# Design notebook: a minibinder for 5-carboxymethyl-2-hydroxymuconate isomerase

The target is 5-carboxymethyl-2-hydroxymuconate isomerase from Hahella.

Target sequence: MPHLTLEYTSNLRGAADFQRLFNDIHTRMMSTGEFSLNDIKSRAYEATEYVIGDGDIGRSFVHLKVALLAGRSQEQKQLVGDLCLQALREAYQKELLSGDCQLCVELLDIHRENYFKALA

Starting binder sequence: MSPEQRALEEERAVAFRAYVATLAMSRDVDEEIEENGPTEETREALLMLMEIAEPLSERTQELTAELRQ

The predicted pose of the binder on its target:
């Protein structure tokens, strides 16, 4: 059920290896004991059109949305968010330390009654 | 559960709890940066926490994979 959607500003193009990053995130999520590896689906999108604050061209961001089935406690969601943010910090360490990149993780609820899946 | 598997699970639990503690500390530093802006001190704190967290994360992941086999 987990769906991960990563958006990044185009000035970060090539800064991360998304295959390595998503496999790393999936492995970290497995350490919680809460997920089935085969259910975790991740994808990345580049924002070619973006503005941050006053439009300073040197700024960048990464925004990872992590959609999980509803019903988890805030503590469980916080753990997943912490694990994901750490993976982003490692993948974008150079950019983060420059002071011009923000790394953001957001947890979202999937309501089971609104989620449909087919598997054969 | 074999004594060997129980010992591995205990080691995993200790490593994971220590790892989670480093994440909580990193979150405290992130909150300081959000409130007061980054400083050389908060940068150094994040780098140190990343160094402490890395082996704990690696060990937790190794044991998680081993226990699944």
């Amino acid at each position: 059920m987990p769906h991960l959607t990563l958006e990044y500003t185009s000035n970060l193009r090539g800064a991360a290896d998304f295959q390595r990053l998503f496999n790393d995130i999936h492995t970290r999520m497995m350490s919680t004991g809460e997920f089935s590896l085969n259910d975790i689906k991740s994808r990345a999108y580049e924002a070619t059109e973006y503005v941050i604050g006053d439009g300073d061209i040197g700024r960048s961001f990464v925004h990872l949305k992590v959609a999980l089935l509803a019903g988890r406690s805030q503590e469980q969601k916080q753990l997943v968010g912490d694990l994901c943010l750490q993976a982003l910090r490692e993948a974008y360490q150079k950019e983060l330390l420059s002071g011009d990149c923000q790394l953001c993780v957001e947890l979202l609820d999937i309501h089971r009654e609104n989620y449909f899946k087919a598997l054969a | 559960m074999s004594p060997e598997q129980r010992a591995l699970e205990e080691e995993r639990a200790v490593a994971f709890r220590a790892y989670v503690a480093t994440l909580a500390m990193s979150r405290d530093v992130d909150e300081e940066i959000e409130e007061n802006g980054p400083t050389e001190e908060t940068r150094e704190a994040l780098l140190m926490l990343m160094e402490i967290a890395e082996p704990l994360s690696e060990r937790t992941q190794e044991l998680t994979a081993e226990l699944r086999q």

Nothing here has been made or tested in a laboratory: structures and binding outcomes alike are computed predictions.

## Step 1: F16L and L47F

F16L with L47F — predicted call: worse. The parent sequence stays as it was.

In the parent sequence, F16 on helix 1 of the binder lies against target S31 and L79, while L47 on helix 2 covers target L97. The model gives no reliable placement for either replacement. Leucine has no aromatic ring, so F16L may give up useful surface, but the two mutations arrive together and neither can be blamed alone.

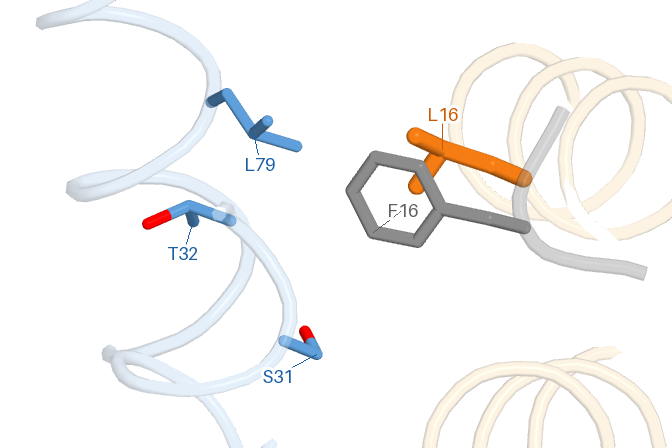
Close-up of F16L, with the old side chain in gray, the new one in orange and target residues S31, T32 and L79 in blue. Throughout, dashed lines are the polar contacts of just the one model drawn; the text goes by what most predictions agree on, which may be fewer bonds.

## Step 2: M50F and T60V

Carrying M50F and T60V, the binder is predicted to attach to the target with about equal firmness. The parent sequence is kept.

Both positions are on helix 2. M50 sits among target R89, E90 and Q93, a patch of long polar and charged side chains, and T60 only grazes target S31. Where the new side chains settle is uncertain in the model, so the contacts cannot explain the tie.

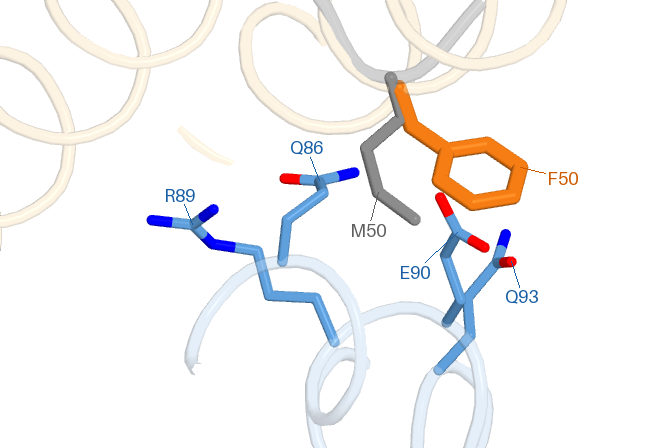
Close-up of M50F, with target residues Q86, R89, E90 and Q93.

## Step 3: R27N and R68S

Mutation: R27N, R68S | predicted binding call: weakened relative to the parent sequence, which remains in place.

R27, on helix 1, rests on target Q78 and forms a salt bridge with target D82. R68, near the end of helix 2, lies against target M30. Neither new side chain is placed with confidence. Asparagine carries no charge, so it cannot keep the salt bridge to D82; that is a plausible cause, though R68S may contribute.

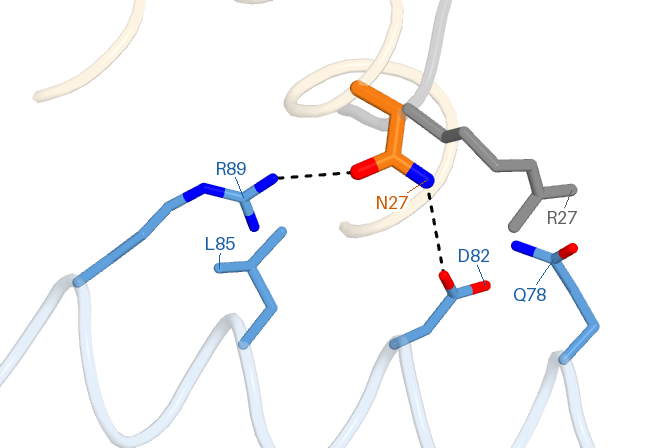
Close-up of R27N, with target residues Q78, D82, L85 and R89.

## Step 4: Y19Q and Q61Y

Introducing Y19Q and Q61Y into the binder is predicted to raise its affinity for the target. Both mutations enter the parent sequence.

On helix 1, Y19 hydrogen-bonds to target R28 and covers target L83; Q19 merely skims those two residues. On helix 2, Q61 touches target T27, whereas Y61 reaches T27, R28 and S31 and hydrogen-bonds to R28. The larger, aromatic tyrosine at 61 may more than repay what position 19 gives up, but the pair is not separated here.

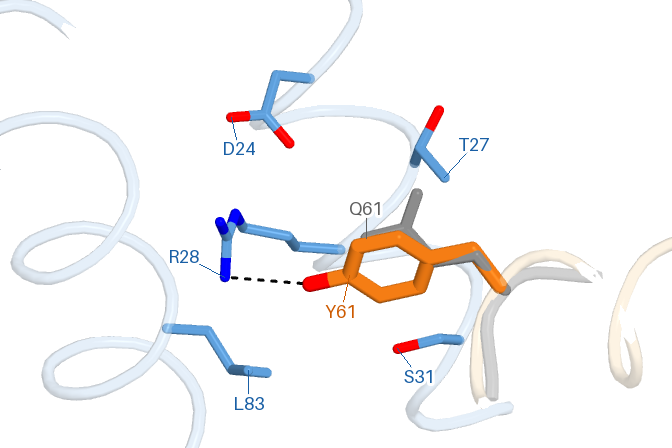
Close-up of Q61Y, with target residues D24, T27, R28, S31 and L83.

## Step 5: V20A

The V20A variant's grip on the target is predicted to be looser than before. V20 stays in the parent sequence.

V20 is on helix 1, at the edge of target L79, and A20 keeps only the same light touch. Elsewhere, Y61 loses its hydrogen bond to target R28 and its contacts with R28 and S31. Alanine is smaller than valine and offers less nonpolar surface to L79, which may be part of the cost.

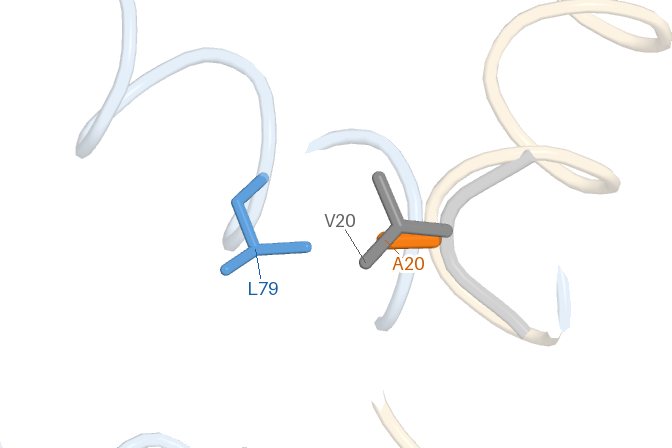
Close-up of V20A, with target residue L79.

## Step 6: F16L

F16L — predicted call: far worse. The parent sequence keeps F16.

This time the mutation stands alone. F16 on helix 1 lies against target L79, a nonpolar partner for its ring. The model cannot settle L16 in a trustworthy position. Leucine is also nonpolar, so greasiness alone does not seem to be enough; the likely loss is the broad aromatic surface.

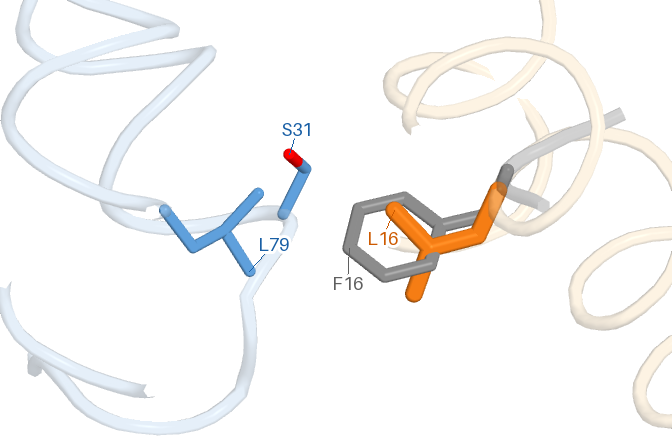
Close-up of F16L, with target residues S31 and L79.

## Step 7: M50F and S57G

Carrying M50F and S57G, the binder is predicted to hold the target about as firmly as before. Neither mutation is carried forward.

On helix 2, M50 lies against target R89 and Q93, and F50 adds E90 to that pair. S57 hydrogen-bonds to target R28; glycine has no side chain to do so and makes no lasting contact. V20 now covers target L79 and E54 meets E90, while R12 loses its hydrogen bond to the backbone of S31. These gains and losses may roughly cancel.

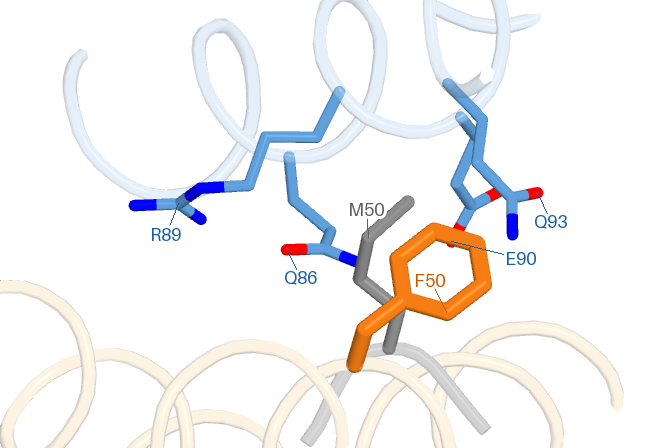
Close-up of M50F, with target residues Q86, R89, E90 and Q93.

## Step 8: R12W and M50F

Mutation: R12W, M50F | predicted binding call: weakened relative to the parent sequence, which does not change.

R12, on helix 1, uses its side chain to hydrogen-bond to the backbone of target S31. W12 lies against S31 instead, without that bond. F50 touches the same target residues as M50, R89 and Q93. F16 gains S31, but Y61 loses it. Replacing a charged, polar side chain with a bulky, mostly nonpolar one may be a poor trade at 12, yet M50F could share the cost.

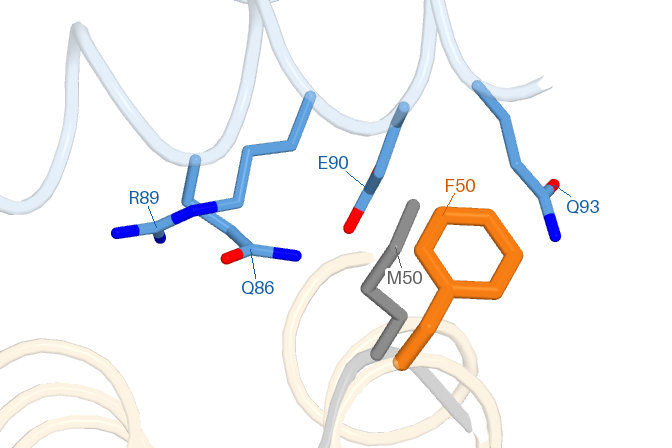
Close-up of M50F, with target residues Q86, R89, E90 and Q93.

## Step 9: R12E and R27K

Introducing R12E and R27K into the binder is predicted to lower its affinity for the target. The parent sequence retains both arginines.

E12 still hydrogen-bonds to target S31. K27 keeps the positive charge but only skims target Q78 and D82, where R27 had close contact and a salt bridge. F16 picks up S31, T32 and L83 while losing L79; R43 loses L97, and Y61 loses its hydrogen bond to R28. Charge alone may not be enough at 27, though R12E clouds the reading.

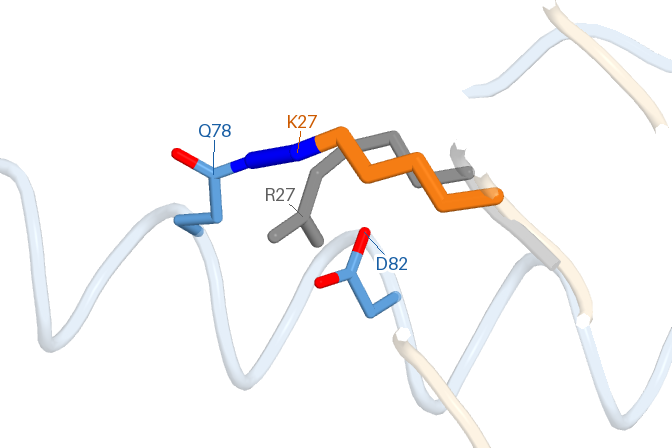
Close-up of R27K, with target residues Q78 and D82.

## Step 10: M50F

The M50F variant's grip on the target is predicted to be looser than before. M50 stays.

Tested alone, F50 keeps target Q93 but drops R89. Contacts fade farther away too: F16 leaves L79, R43 leaves L97, and Y61 no longer hydrogen-bonds to R28. The rigid aromatic ring may fit this polar patch less well than methionine's flexible chain.

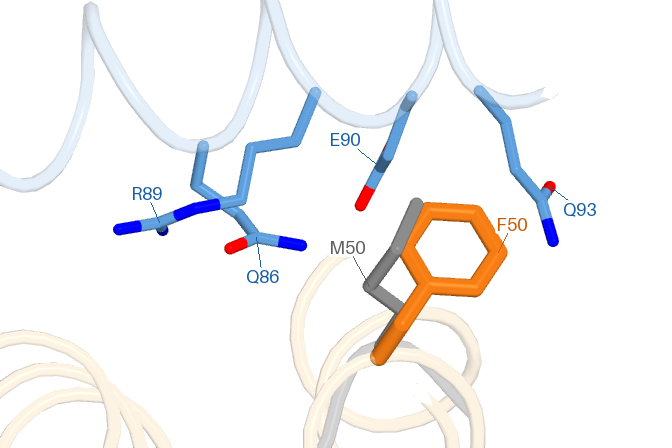
Close-up of M50F, with target residues Q86, R89, E90 and Q93.

## Step 11: E54S and Y61V

E54S with Y61V — predicted call: better. Both mutations join the parent sequence.

E54, on helix 2, sits at the fringe of target E90, and so does S54. V61 keeps target T27 but gives up R28 and S31, including the hydrogen bond to R28. Nearby, T64 now reaches target M30 and S31. Valine's smaller size may let that neighbor come closer. Removing a negative charge near E90 could also help, and the pair does not show which matters more.

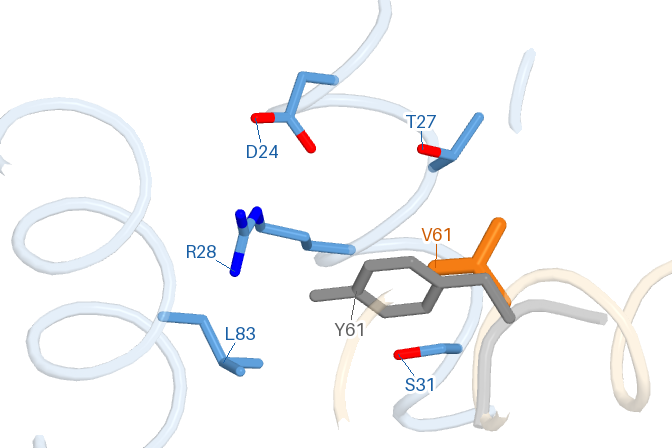
Close-up of Y61V, with target residues D24, T27, R28, S31 and L83.

## Step 12: M50I and V61L

Carrying M50I and V61L, the binder is predicted to attach with about equal firmness. The parent sequence keeps M50 and V61.

I50 holds the same target residues as M50, R89 and Q93. L61 keeps T27 and adds R28. L47 gains target L97, while S57 loses its hydrogen bond to R28 and T64 loses M30. Both positions remain nonpolar and free of aromatic rings, which may be why so little changes overall.

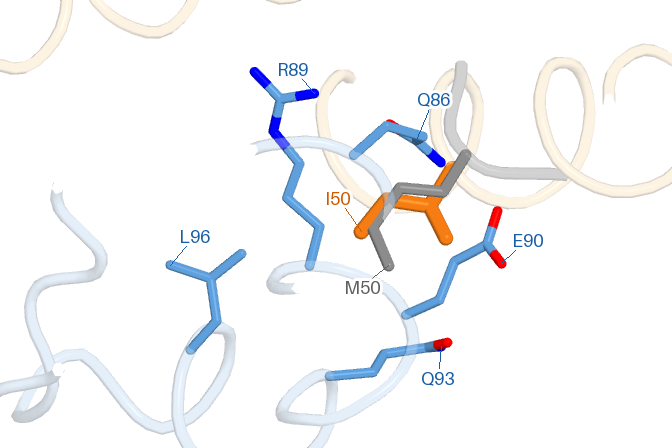
Close-up of M50I, with target residues Q86, R89, E90, Q93 and L96.

## Step 13: R43N and R68K

Mutation: R43N, R68K | predicted binding call: about unchanged relative to the parent sequence, which is retained.

Both arginines are on helix 2 and have only marginal contact here: R43 with target L97 and G99, R68 with target M30 and G33. N43 still brushes L97, and K68 still brushes M30. With so little contact at stake, a shorter side chain at 43 and another positive one at 68 may have little to lose.

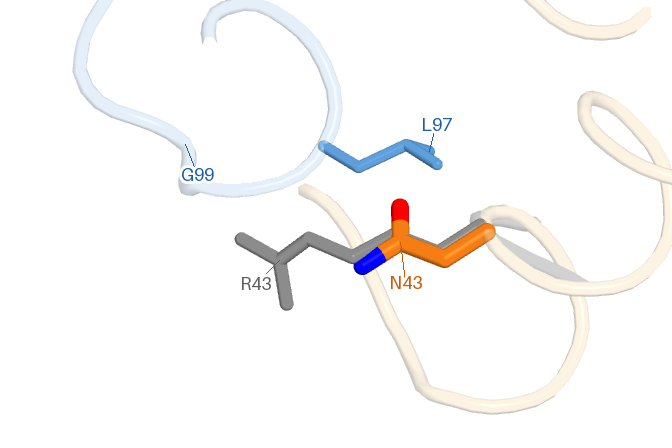
Close-up of R43N, with target residues L97 and G99.

## Step 14: L23R and M50F

Introducing L23R and M50F into the binder is predicted to lower its affinity for the target by a large margin. The parent sequence keeps L23 and M50.

L23, on helix 1, lies against target D82, L83 and Q86; M50 lies against R89 and Q93. The model places neither new side chain dependably. Arginine is long and charged, so it may sit badly beside nonpolar L83 even with D82 close by. M50F is present as well, so the blame cannot be assigned.

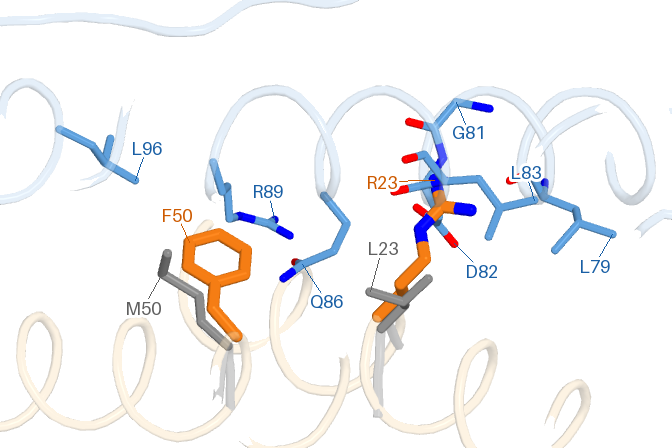
Close-up of L23R and M50F, the variant laid onto the earlier design's pose, with target residues L79, G81, D82, L83, Q86, R89 and L96.

## Step 15: M50F

The M50F variant's grip on the target is predicted to be far looser than before. M50 remains in the parent sequence.

F50 keeps target R89 and Q93 and even adds L96. The only listed loss is A53's contact with target Q86. On contacts alone this should not look so costly, so they do not account for the size of the drop. A poor fit for the stiff ring remains a possibility.

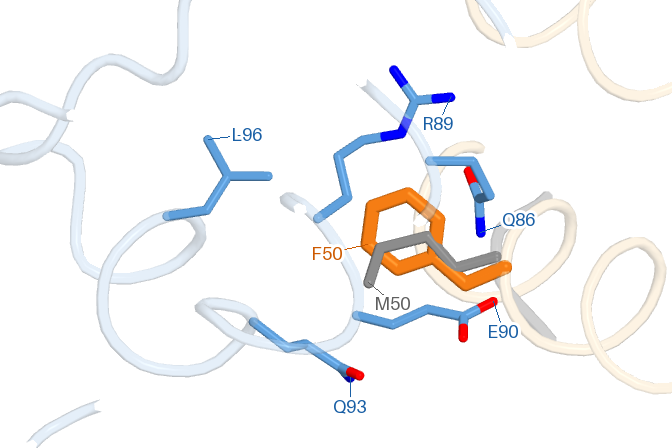
Close-up of M50F, with target residues Q86, R89, E90, Q93 and L96.

## Step 16: Q19E and S54W

Q19E with S54W — predicted call: far worse. Neither mutation is adopted.

E19 skims target R28 and L83 just as Q19 does. W54 rests on target E90, which S54 only grazes. One contact therefore grows while the prediction falls sharply, and the contacts offer no explanation. Tryptophan's bulk may be unwelcome at 54, but Q19E is not tested separately.

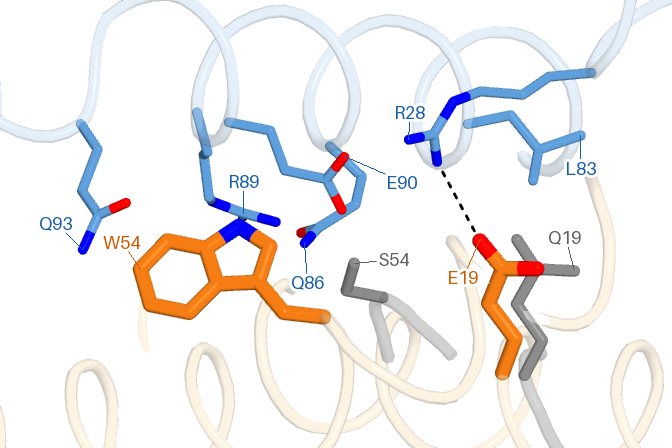
Close-up of S54W and Q19E, with target residues R28, L83, Q86, R89, E90 and Q93.

## Step 17: L23A

Carrying L23A, the binder is predicted to attach to the target far more firmly. The mutation enters the parent sequence.

A23 keeps target D82 and Q86 but gives up L83. F16, on the same helix, takes up L83 along with R28 and S31, and leaves L79. V61 loses T27, and T64 loses S31. The smaller alanine may make room for the phenylalanine ring to settle over L83, a better use of that nonpolar surface.

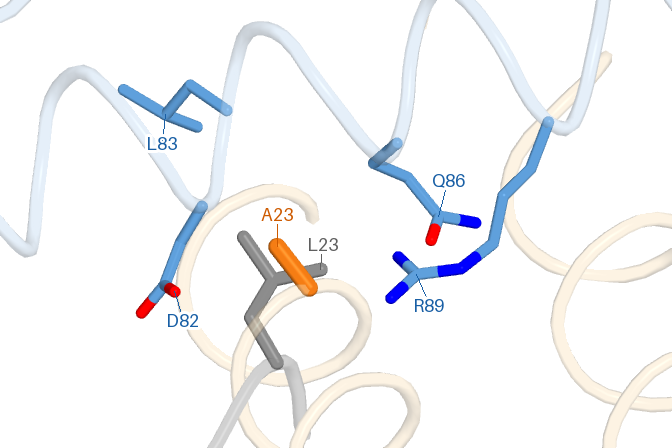
Close-up of L23A, with target residues D82, L83, Q86 and R89.

## The resulting sequence

The best design is the one from the last step. It differs from the start by Y19Q, L23A, E54S and Q61V, and is predicted to bind far better.

Final binder sequence: MSPEQRALEEERAVAFRAQVATAAMSRDVDEEIEENGPTEETREALLMLMEIASPLSERTVELTAELRQ

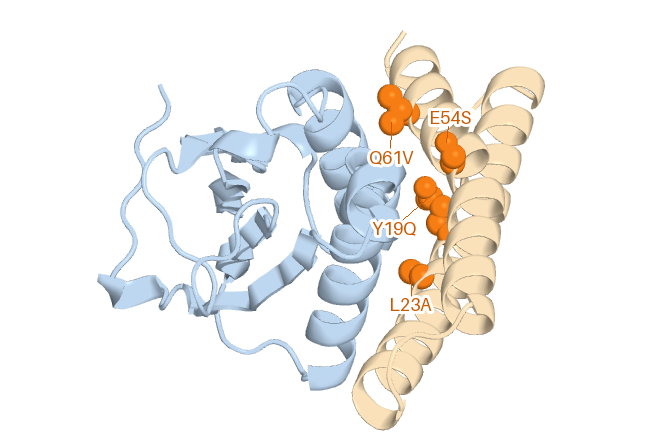
The whole final complex, with the target in pale blue, the binder in pale orange and the side chains that differ from the start as orange spheres.

## What this target wants from a binder

The predictions favor a helix 1 built around F16. Its aromatic ring ends up against target R28, S31, T32 and L83, and leucine there is worse both times, once on its own. Position 23 favors small alanine, which still touches D82 and Q86. V20 is worth keeping as a modest nonpolar contact with L79.

Charge matters around this core. R27 pairs with target D82, and both replacements, asparagine and lysine, accompany weaker predictions, though never alone. D30 pairs with target R89 and E58 with target R20; neither was varied.

On helix 2, position 50 favors a flexible methionine near R89, Q93, L96 and L97. Phenylalanine never helps there and is worse each time it is tested alone; isoleucine appears tolerable. Position 61 accepts tyrosine, valine or leucine in favorable or neutral combinations, with valine in the final design. Positions 19 and 54 carry glutamine and serine, but their separate effects remain unresolved.

What to avoid, then, is trimming F16, putting an aromatic ring at 50, or giving up the arginine at 27. An added contact is no guarantee either: several variants gain one and are still predicted to bind worse.